Mutating a nanobody against holo-[acyl-carrier-protein] synthase

The starting design is a 117-residue nanobody that sits on a largely helical patch of its target, holo-[acyl-carrier-protein] synthase from the PVC group. All structures and outcomes here are computed rather than measured, so experiments might show something different.

Target sequence: MKGRGIRGIGIDLVENDRMEAVIERWGARFKDKVFSPAEQAYCDSKGFPAQHYAGRFAIKEAVTKALGTGMGPLVAWRDIEVERDENTGAPSVRLSPRVRRMIGSGEILVSLSHTRRYAVAQALWIAPASRQRGGSRN

Starting nanobody: EVQLVESGGGLVQPGGSLRLSCVGSGRTSFIIYSGWYRQAPGQEPEFLARITFDGSTNYADSVKGRFTISRDLAKSTVYLQMDYLKPEDTAVYYCNAASLSEPGEAWGQGTQVTVSS

Predicted complex (target, then binder):
Amino acid sequence: MKGRGIRGIGIDLVENDRMEAVIERWGARFKDKVFSPAEQAYCDSKGFPAQHYAGRFAIKEAVTKALGTGMGPLVAWRDIEVERDENTGAPSVRLSPRVRRMIGSGEILVSLSHTRRYAVAQALWIAPASRQRGGSRN
Amino acid sequence: EVQLVESGGGLVQPGGSLRLSCVGSGRTSFIIYSGWYRQAPGQEPEFLARITFDGSTNYADSVKGRFTISRDLAKSTVYLQMDYLKPEDTAVYYCNAASLSEPGEAWGQGTQVTVSS
């Protein structure tokens, strides 16, 4: 990230079995609140869906921590879409227009790791390039 | 861990109103639901109201129409608005919450509500 500073960092840890229990008890009410149809289709296609749901959940939490907002009126669960690079498998996020406006030309970078028991995610909020390099975008 | 602190209790006349607050603190986590209970001396805790992550609410029949649960996610606070209070509403009021980060429920220490002329 040449010439760019870090504006925020977030990390979140989710127990896969706890996510599974929440999904079992609350079903579509929970899944629809937190995850898009595309995210659900992806996670539901896996042999252990809860691991993938936990991963996406952890990413969304980590992003809101990096932004300093938490989940609430400024950033809702569905404002953050977790995507996957088809070639590398690496996660990324697509932000709704209102959250995109909060960070301007800045970026959110994410990373995810799993074990059998846990999903852990990290998010970095990367500032726009310096005013002379990035200021023309506004 | 989630820690919960109630406030807003006190002495009120019959027919009056109070608003209880339950402030959550500690590690940030997804709250699956929050609720209010009350307990009079020598009795089991009585469920009053619950608000779930999607905003849906449930009420005990004994308070439906008089009590309203609500929340302010930005302040990590859950409220219980109590209207048309009766002497029978006298009790210690507790809030609880269940989070994704750990099994079980967190409970506050309680706040006394006394309805008397």
């Amino acid at each position: 990230m040449k010439g760019r500073g870090i504006r925020g960092i977030g990390i979140d840890l989710v127990e896969n079995d706890r996510m599974e229990a929440v999904i079992e008890r609350w079903g579509a009410r929970f899944k629809d609140k937190v995850f898009s149809p595309a995210e659900q289709a992806y996670c539901d296609s896996k042999g252990f869906p809860a691991q993938h749901y936990a991963g996406r959940f952890a990413i969304k939490e980590a992003v809101t921590k990096a932004l300093g907002t938490g989940m609430g009126p400024l950033v809702a669960w569905r404002d953050i879409e977790v995507e996957r690079d088809e070639n590398t498998g690496a996660p990324s996020v697509r932000l709704s227009p209102r959250v995109r406006r909060m960070i301007g030309s800045g970026e959110i970078l994410v990373s995810l790791s799993h074990t059998r028991r846990y999903a852990v995610a990290q998010a970095l909020w990367i500032a726009p390039a310096s005013r002379q390099r990035g200021g023309s975008r506004n | 861990e989630v820690q919960l602190v109630e406030s807003g209790g006190g002495l009120v006349q019959p027919g009056g109103s109070l608003r209880l607050s339950c402030v959550g603190s500690g590690r940030t986590s997804f709250i699956i639901y929050s609720g209010w209970y009350r307990q009079a001396p020598g009795q089991e805790p009585e469920f009053l109201a619950r608000i779930t992550f999607d905003g849906s609410t449930n009420y005990a029949d004994s308070v439906k129409g008089r009590f309203t649960i609500s929340r302010d996610l930005a302040k990590s606070t859950v409220y219980l608005q109590m209207d048309y209070l009766k002497p029978e509403d006298t009790a210690v009021y507790y809030c609880n919450a269940a989070s994704l980060s750990e099994p079980g429920e967190a409970w506050g220490q309680g706040t006394q509500v006394t309805v008397s002329s």

Numbering runs sequentially along each chain, without an antibody scheme. In CDR1, the binder's Phe30 nestles among the target's own Phe30, Val34, Phe57 and Trp77. Binder Ile32, Tyr33, Thr52 and Phe53 gather around target Trp26, while binder Asp54 and Ser56 engage target Arg29. The backbone of CDR3 hydrogen-bonds to target Arg18. Each mutant is made from, and compared with, the best design so far, called the incumbent.

1. Q: What does Ser29→Gly + Phe30→Val do in CDR1?

A: The mutant ranks lower. Ser29 only grazes target Glu61, and glycine makes no lasting contact. Val30 keeps target Phe57 and Trp77 but trades target Phe30 and Val34 for Glu61 and Met71. The smaller side chain probably fills this hydrophobic patch less well, though glycine's flexibility may also matter.

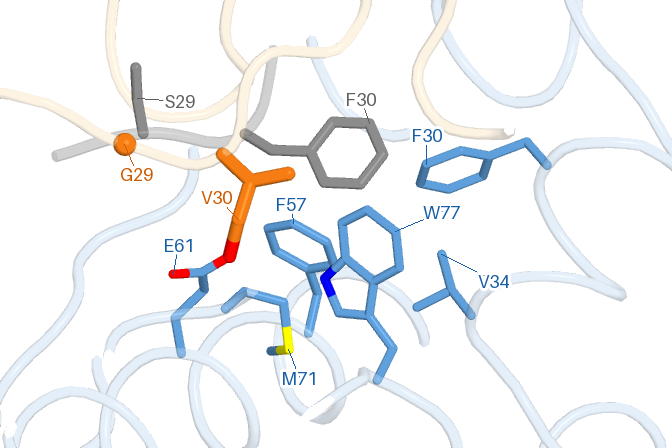
Phe30→Val + Ser29→Gly, with old side chains in gray, new ones in orange, and target residues including Phe30, Phe57 and Trp77 in blue. Throughout, dashed lines are the polar contacts of just the one model drawn; the text goes by what most predictions agree on, which may be fewer bonds.

2. Q: How does Ile32→Lys fare in the same loop?

A: It is predicted to be harmful. Lysine retains isoleucine's contact with target Trp26 and adds Val22, but binder Ser99 loses its backbone hydrogen bond to target Arg18. A charge may be poorly suited to these nonpolar neighbors.

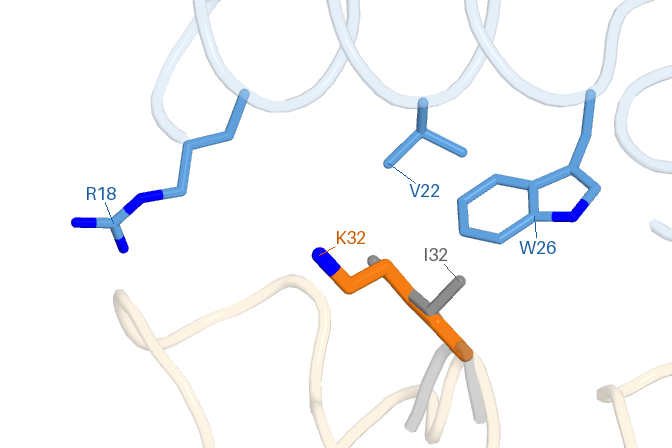
Ile32→Lys beside target Arg18, Val22 and Trp26.

3. Q: What follows from Asp54→Ser in CDR2?

A: The calculation strongly disfavors it. Aspartate forms a salt bridge with target Arg29, which neutral serine cannot do. That loss is a likely cause, although the mutant cannot be placed reliably on the target.

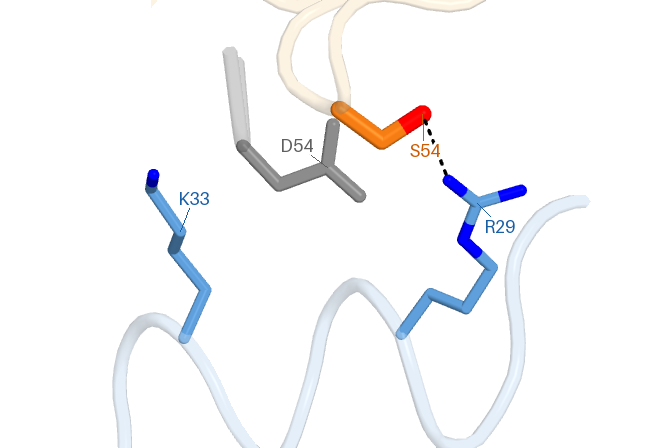
Asp54→Ser with target Arg29 and Lys33.

4. Q: Where does Ile32→Val + Phe53→Trp, spanning CDR1 and CDR2, rank?

A: Far lower. Valine only brushes target Val22 and Trp26, while tryptophan keeps phenylalanine's partners, target Trp26, Arg29, Phe30 and Lys33. Binder Ser56 and Leu100 lose their hydrogen bonds, and binder Arg27 comes near the like-charged target Lys65. Either size change could be nudging the interface out of register.

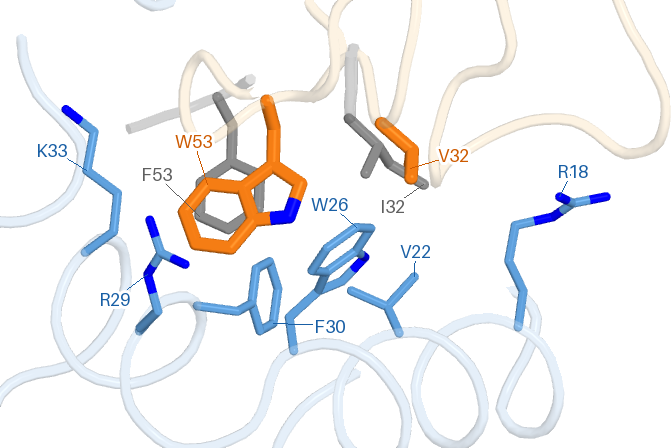
Ile32→Val + Phe53→Trp among target Val22, Trp26, Arg29, Phe30 and Lys33.

5. Q: What is the effect of Ile32→Leu in CDR1?

A: It ranks higher and becomes the incumbent. Where isoleucine leans on target Trp26, leucine leans on Val22. Lysine also reaches Val22 and valine hardly does, so this position seems to want both reach and a nonpolar tip.

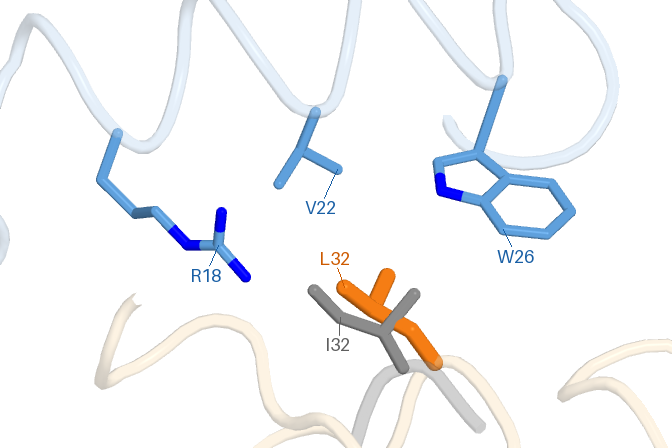
Ile32→Leu near target Arg18, Val22 and Trp26.

6. Q: How does the calculation treat Gly55→Asp + Ser101→Tyr, in CDR2 and CDR3?

A: It favors the pair, and both are carried forward. Neither old residue has a lasting target contact, nor does Asp55. Tyr101 lies against target Asp12 and Phe57 and hydrogen-bonds to Asp12. Binder Arg27 also gains a salt bridge to target Asp12 and a hydrogen bond to the Leu13 backbone. The wider interface plausibly explains the gain, but neither mutation is tested alone.

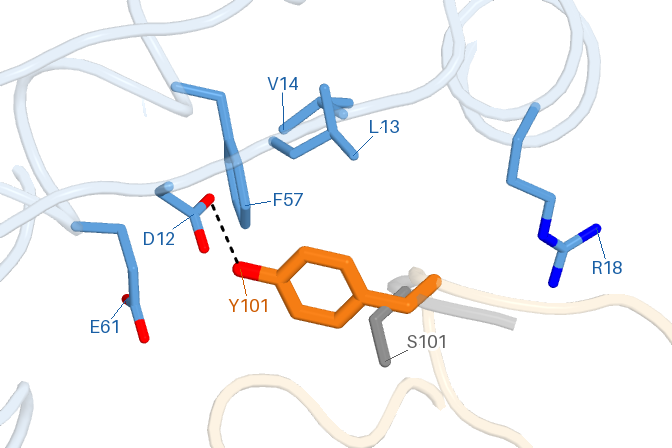
Ser101→Tyr with target Asp12, Leu13, Phe57 and Glu61.

7. Q: What happens with Phe53→Lys + Tyr101→Lys, again in CDR2 and CDR3?

A: This mutant ranks far lower, and no dependable binding geometry emerges. It removes one ring from the target's Trp26 patch and another from Asp12 and Phe57. Lost aromatic packing may be responsible, as may positive charge near target Arg29 and Lys33.

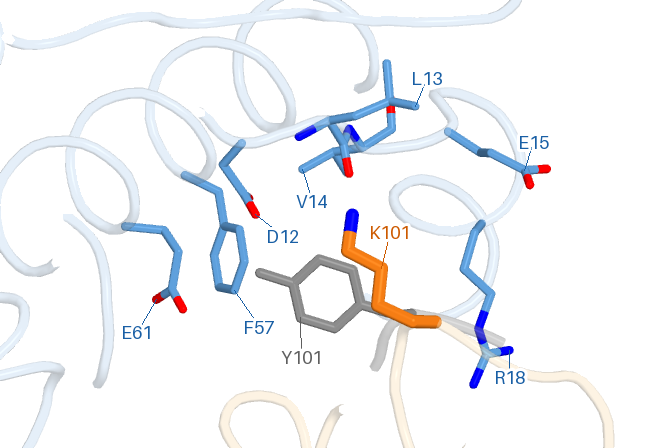
Tyr101→Lys, laid onto the earlier design's pose, with target Asp12, Phe57 and Glu61.

8. Q: What comes of Ser56→Ile + Leu100→Met in those same loops?

A: The pair is predicted to be helpful and joins the incumbent. Ile56 gives up serine's hydrogen bond to target Arg29 and merely skims it. Met100 keeps leucine's backbone bond to target Arg18 and its contacts with Met19, Val22, Phe30 and Phe57, and now rests against Arg18 too. Binder Tyr101 switches from target Asp12 to Glu61. Flexible methionine may fit more snugly, but the credit belongs to the pair.

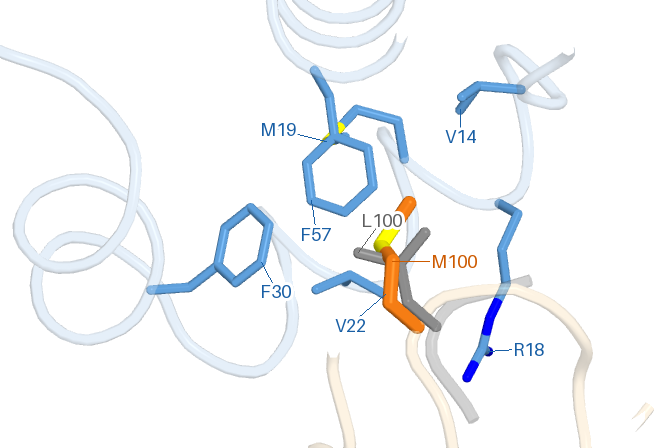
Leu100→Met among target Arg18, Met19, Val22, Phe30 and Phe57.

9. Q: How does Asp54→Trp + Tyr101→Glu, in CDR2 and CDR3, compare?

A: It is heavily disfavored, with no trustworthy placement. The mutations remove both the salt bridge to target Arg29 and the ring that meets target Phe57 and Glu61. Glutamate might also be repelled by target Glu61 and Asp12.

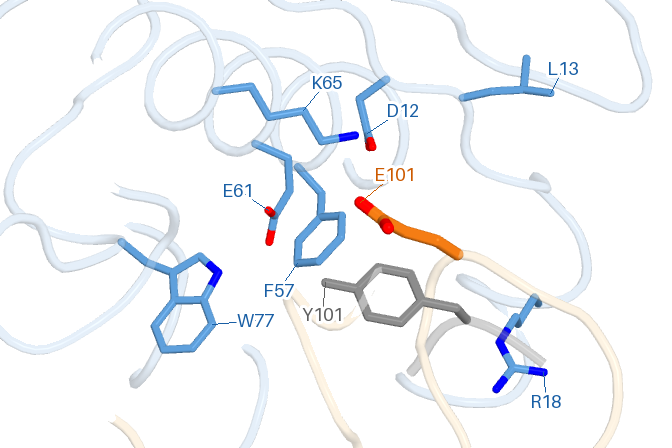
Tyr101→Glu with target Asp12, Phe57 and Glu61.

10. Q: What does Ser99→Met do in CDR3?

A: It ranks lower. Either residue bonds to target Arg18 through its backbone, so the local contact does not explain the result. The cost may be indirect: binder Leu32 loses a contact it has by now made with target Trp26, and Tyr101 moves its hydrogen bond from target Glu61 back to Asp12.

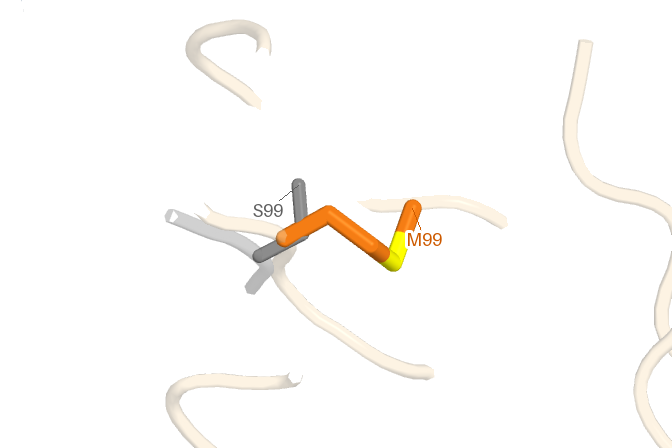
Ser99→Met, with no target residue close enough to draw.

11. Q: Where does Ser29→Lys + Met100→Glu, in CDR1 and CDR3, stand?

A: It ranks far below the incumbent, and its position on the target is uncertain. In the incumbent, Ser29 hydrogen-bonds to target Glu61, and Met100 occupies a mostly hydrophobic pocket. Burying glutamate there would probably be costly, though the lysine may contribute.

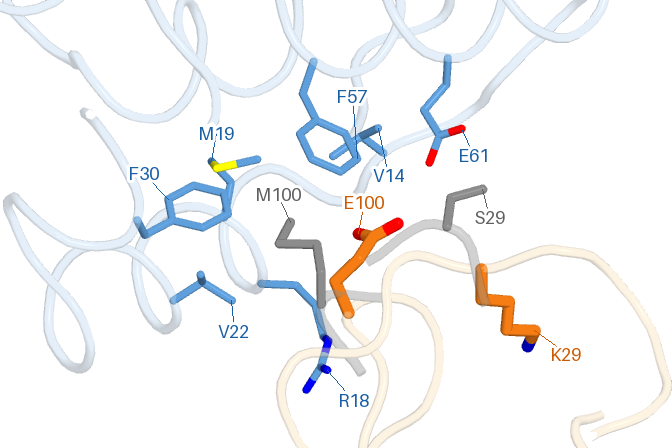
Ser29→Lys + Met100→Glu with target Met19, Val22, Phe57 and Glu61.

12. Q: How does Arg27→Trp + Ile56→Gln fare in CDR1 and CDR2?

A: The calculation disfavors it. Arg27 forms salt bridges with target Asp12 and Glu61 and bonds to the Leu13 backbone, whereas tryptophan finds no stable partner. Gln56 restores a hydrogen bond to target Arg29, apparently too little to offset those losses and reduced packing by binder Phe30, Leu32 and Met100.

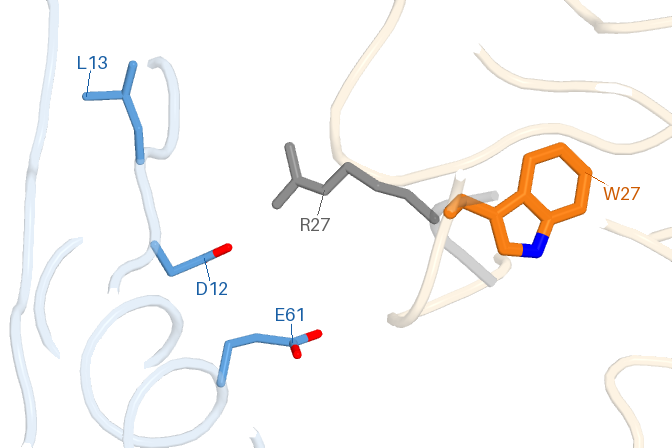
Arg27→Trp with target Asp12, Leu13 and Glu61.

13. Q: What about Phe53→Ile + Ser99→Arg, in CDR2 and CDR3?

A: The pair is predicted to be very harmful. Ile53 keeps target Lys33 but loses Trp26, Arg29 and Phe30, suggesting that it cannot cover the same surface as a flat ring. Binder Phe30 also loses target Lys33, while Arg99 retains the backbone bond to target Arg18.

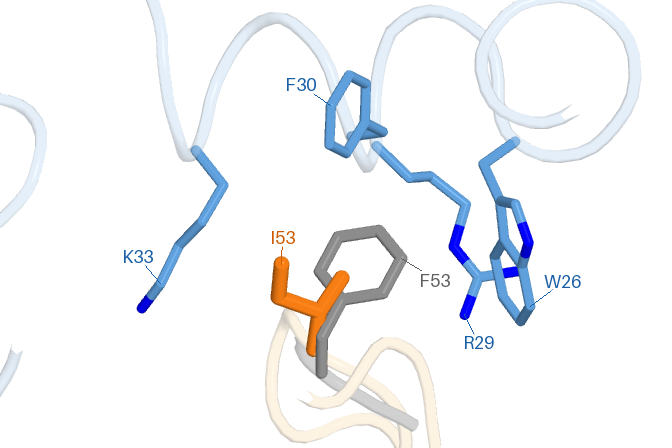
Phe53→Ile beside target Trp26, Arg29, Phe30 and Lys33.

14. Q: What does Ser99→Arg do by itself?

A: It ranks lower, though less severely, implying that Phe53→Ile adds harm of its own in the previous mutant. The backbone bond to target Arg18 persists, and binder Tyr101 gains contacts with target Asp12 and Val14. However, binder Arg27 lets go of target Asp12 and Leu13, and binder Ser29 of Glu61. As with methionine, a long side chain here seems to disturb contacts elsewhere.

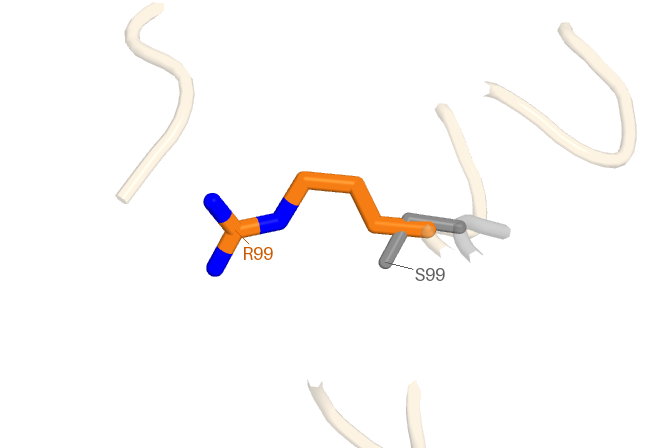
Ser99→Arg, with no target residue near enough to show.

15. Q: What is the effect of Phe30→Tyr in CDR1?

A: It is strongly disfavored. Tyrosine keeps target Phe30, Val34, Phe57 and Trp77 but loses Lys33. Binder Leu32, Met100 and framework Ala74 lose their packing against target Trp26, Arg18 and Pro73, respectively. The hydrophobic pocket may be unable to accept a hydroxyl without shifting the nanobody.

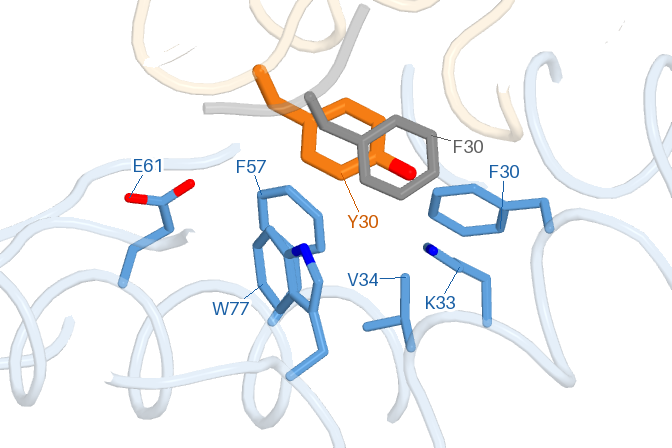
Phe30→Tyr among target Phe30, Lys33, Val34, Phe57 and Trp77.

The best design overall carries Ile32→Leu + Gly55→Asp + Ser56→Ile + Leu100→Met + Ser101→Tyr. It ranks far higher than the start, and its interface is predicted with confidence.

Final nanobody: EVQLVESGGGLVQPGGSLRLSCVGSGRTSFILYSGWYRQAPGQEPEFLARITFDDITNYADSVKGRFTISRDLAKSTVYLQMDYLKPEDTAVYYCNAASMYEPGEAWGQGTQVTVSS

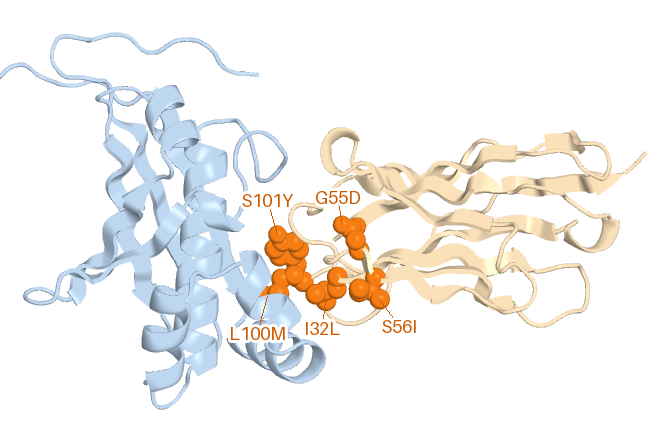
The whole final complex, with the target pale blue, the binder pale orange, and side chains that differ from the start as orange spheres.

For this target, the predictions favor a closely fitted hydrophobic center. On the binder, that means phenylalanine at 30 against target Phe57 and Trp77, phenylalanine at 53 against target Trp26, and leucine at 32 reaching target Val22. Methionine at 100 and tyrosine at 101 extend the packing, although each is favored only as part of a pair.

Around that center, the predictions favor complementary charges: binder Asp54 facing target Arg29, and binder Arg27 facing target Asp12 and Glu61. They also favor keeping a small serine at 99, where the CDR3 backbone holds target Arg18. They disfavor shrinking or hydroxylating binder Phe30, replacing the ring at 53 with isoleucine, removing either charged anchor, or lengthening residue 99. Mutants with a charge at 32, 100 or 101 also rank lower, though only position 32 is tested alone.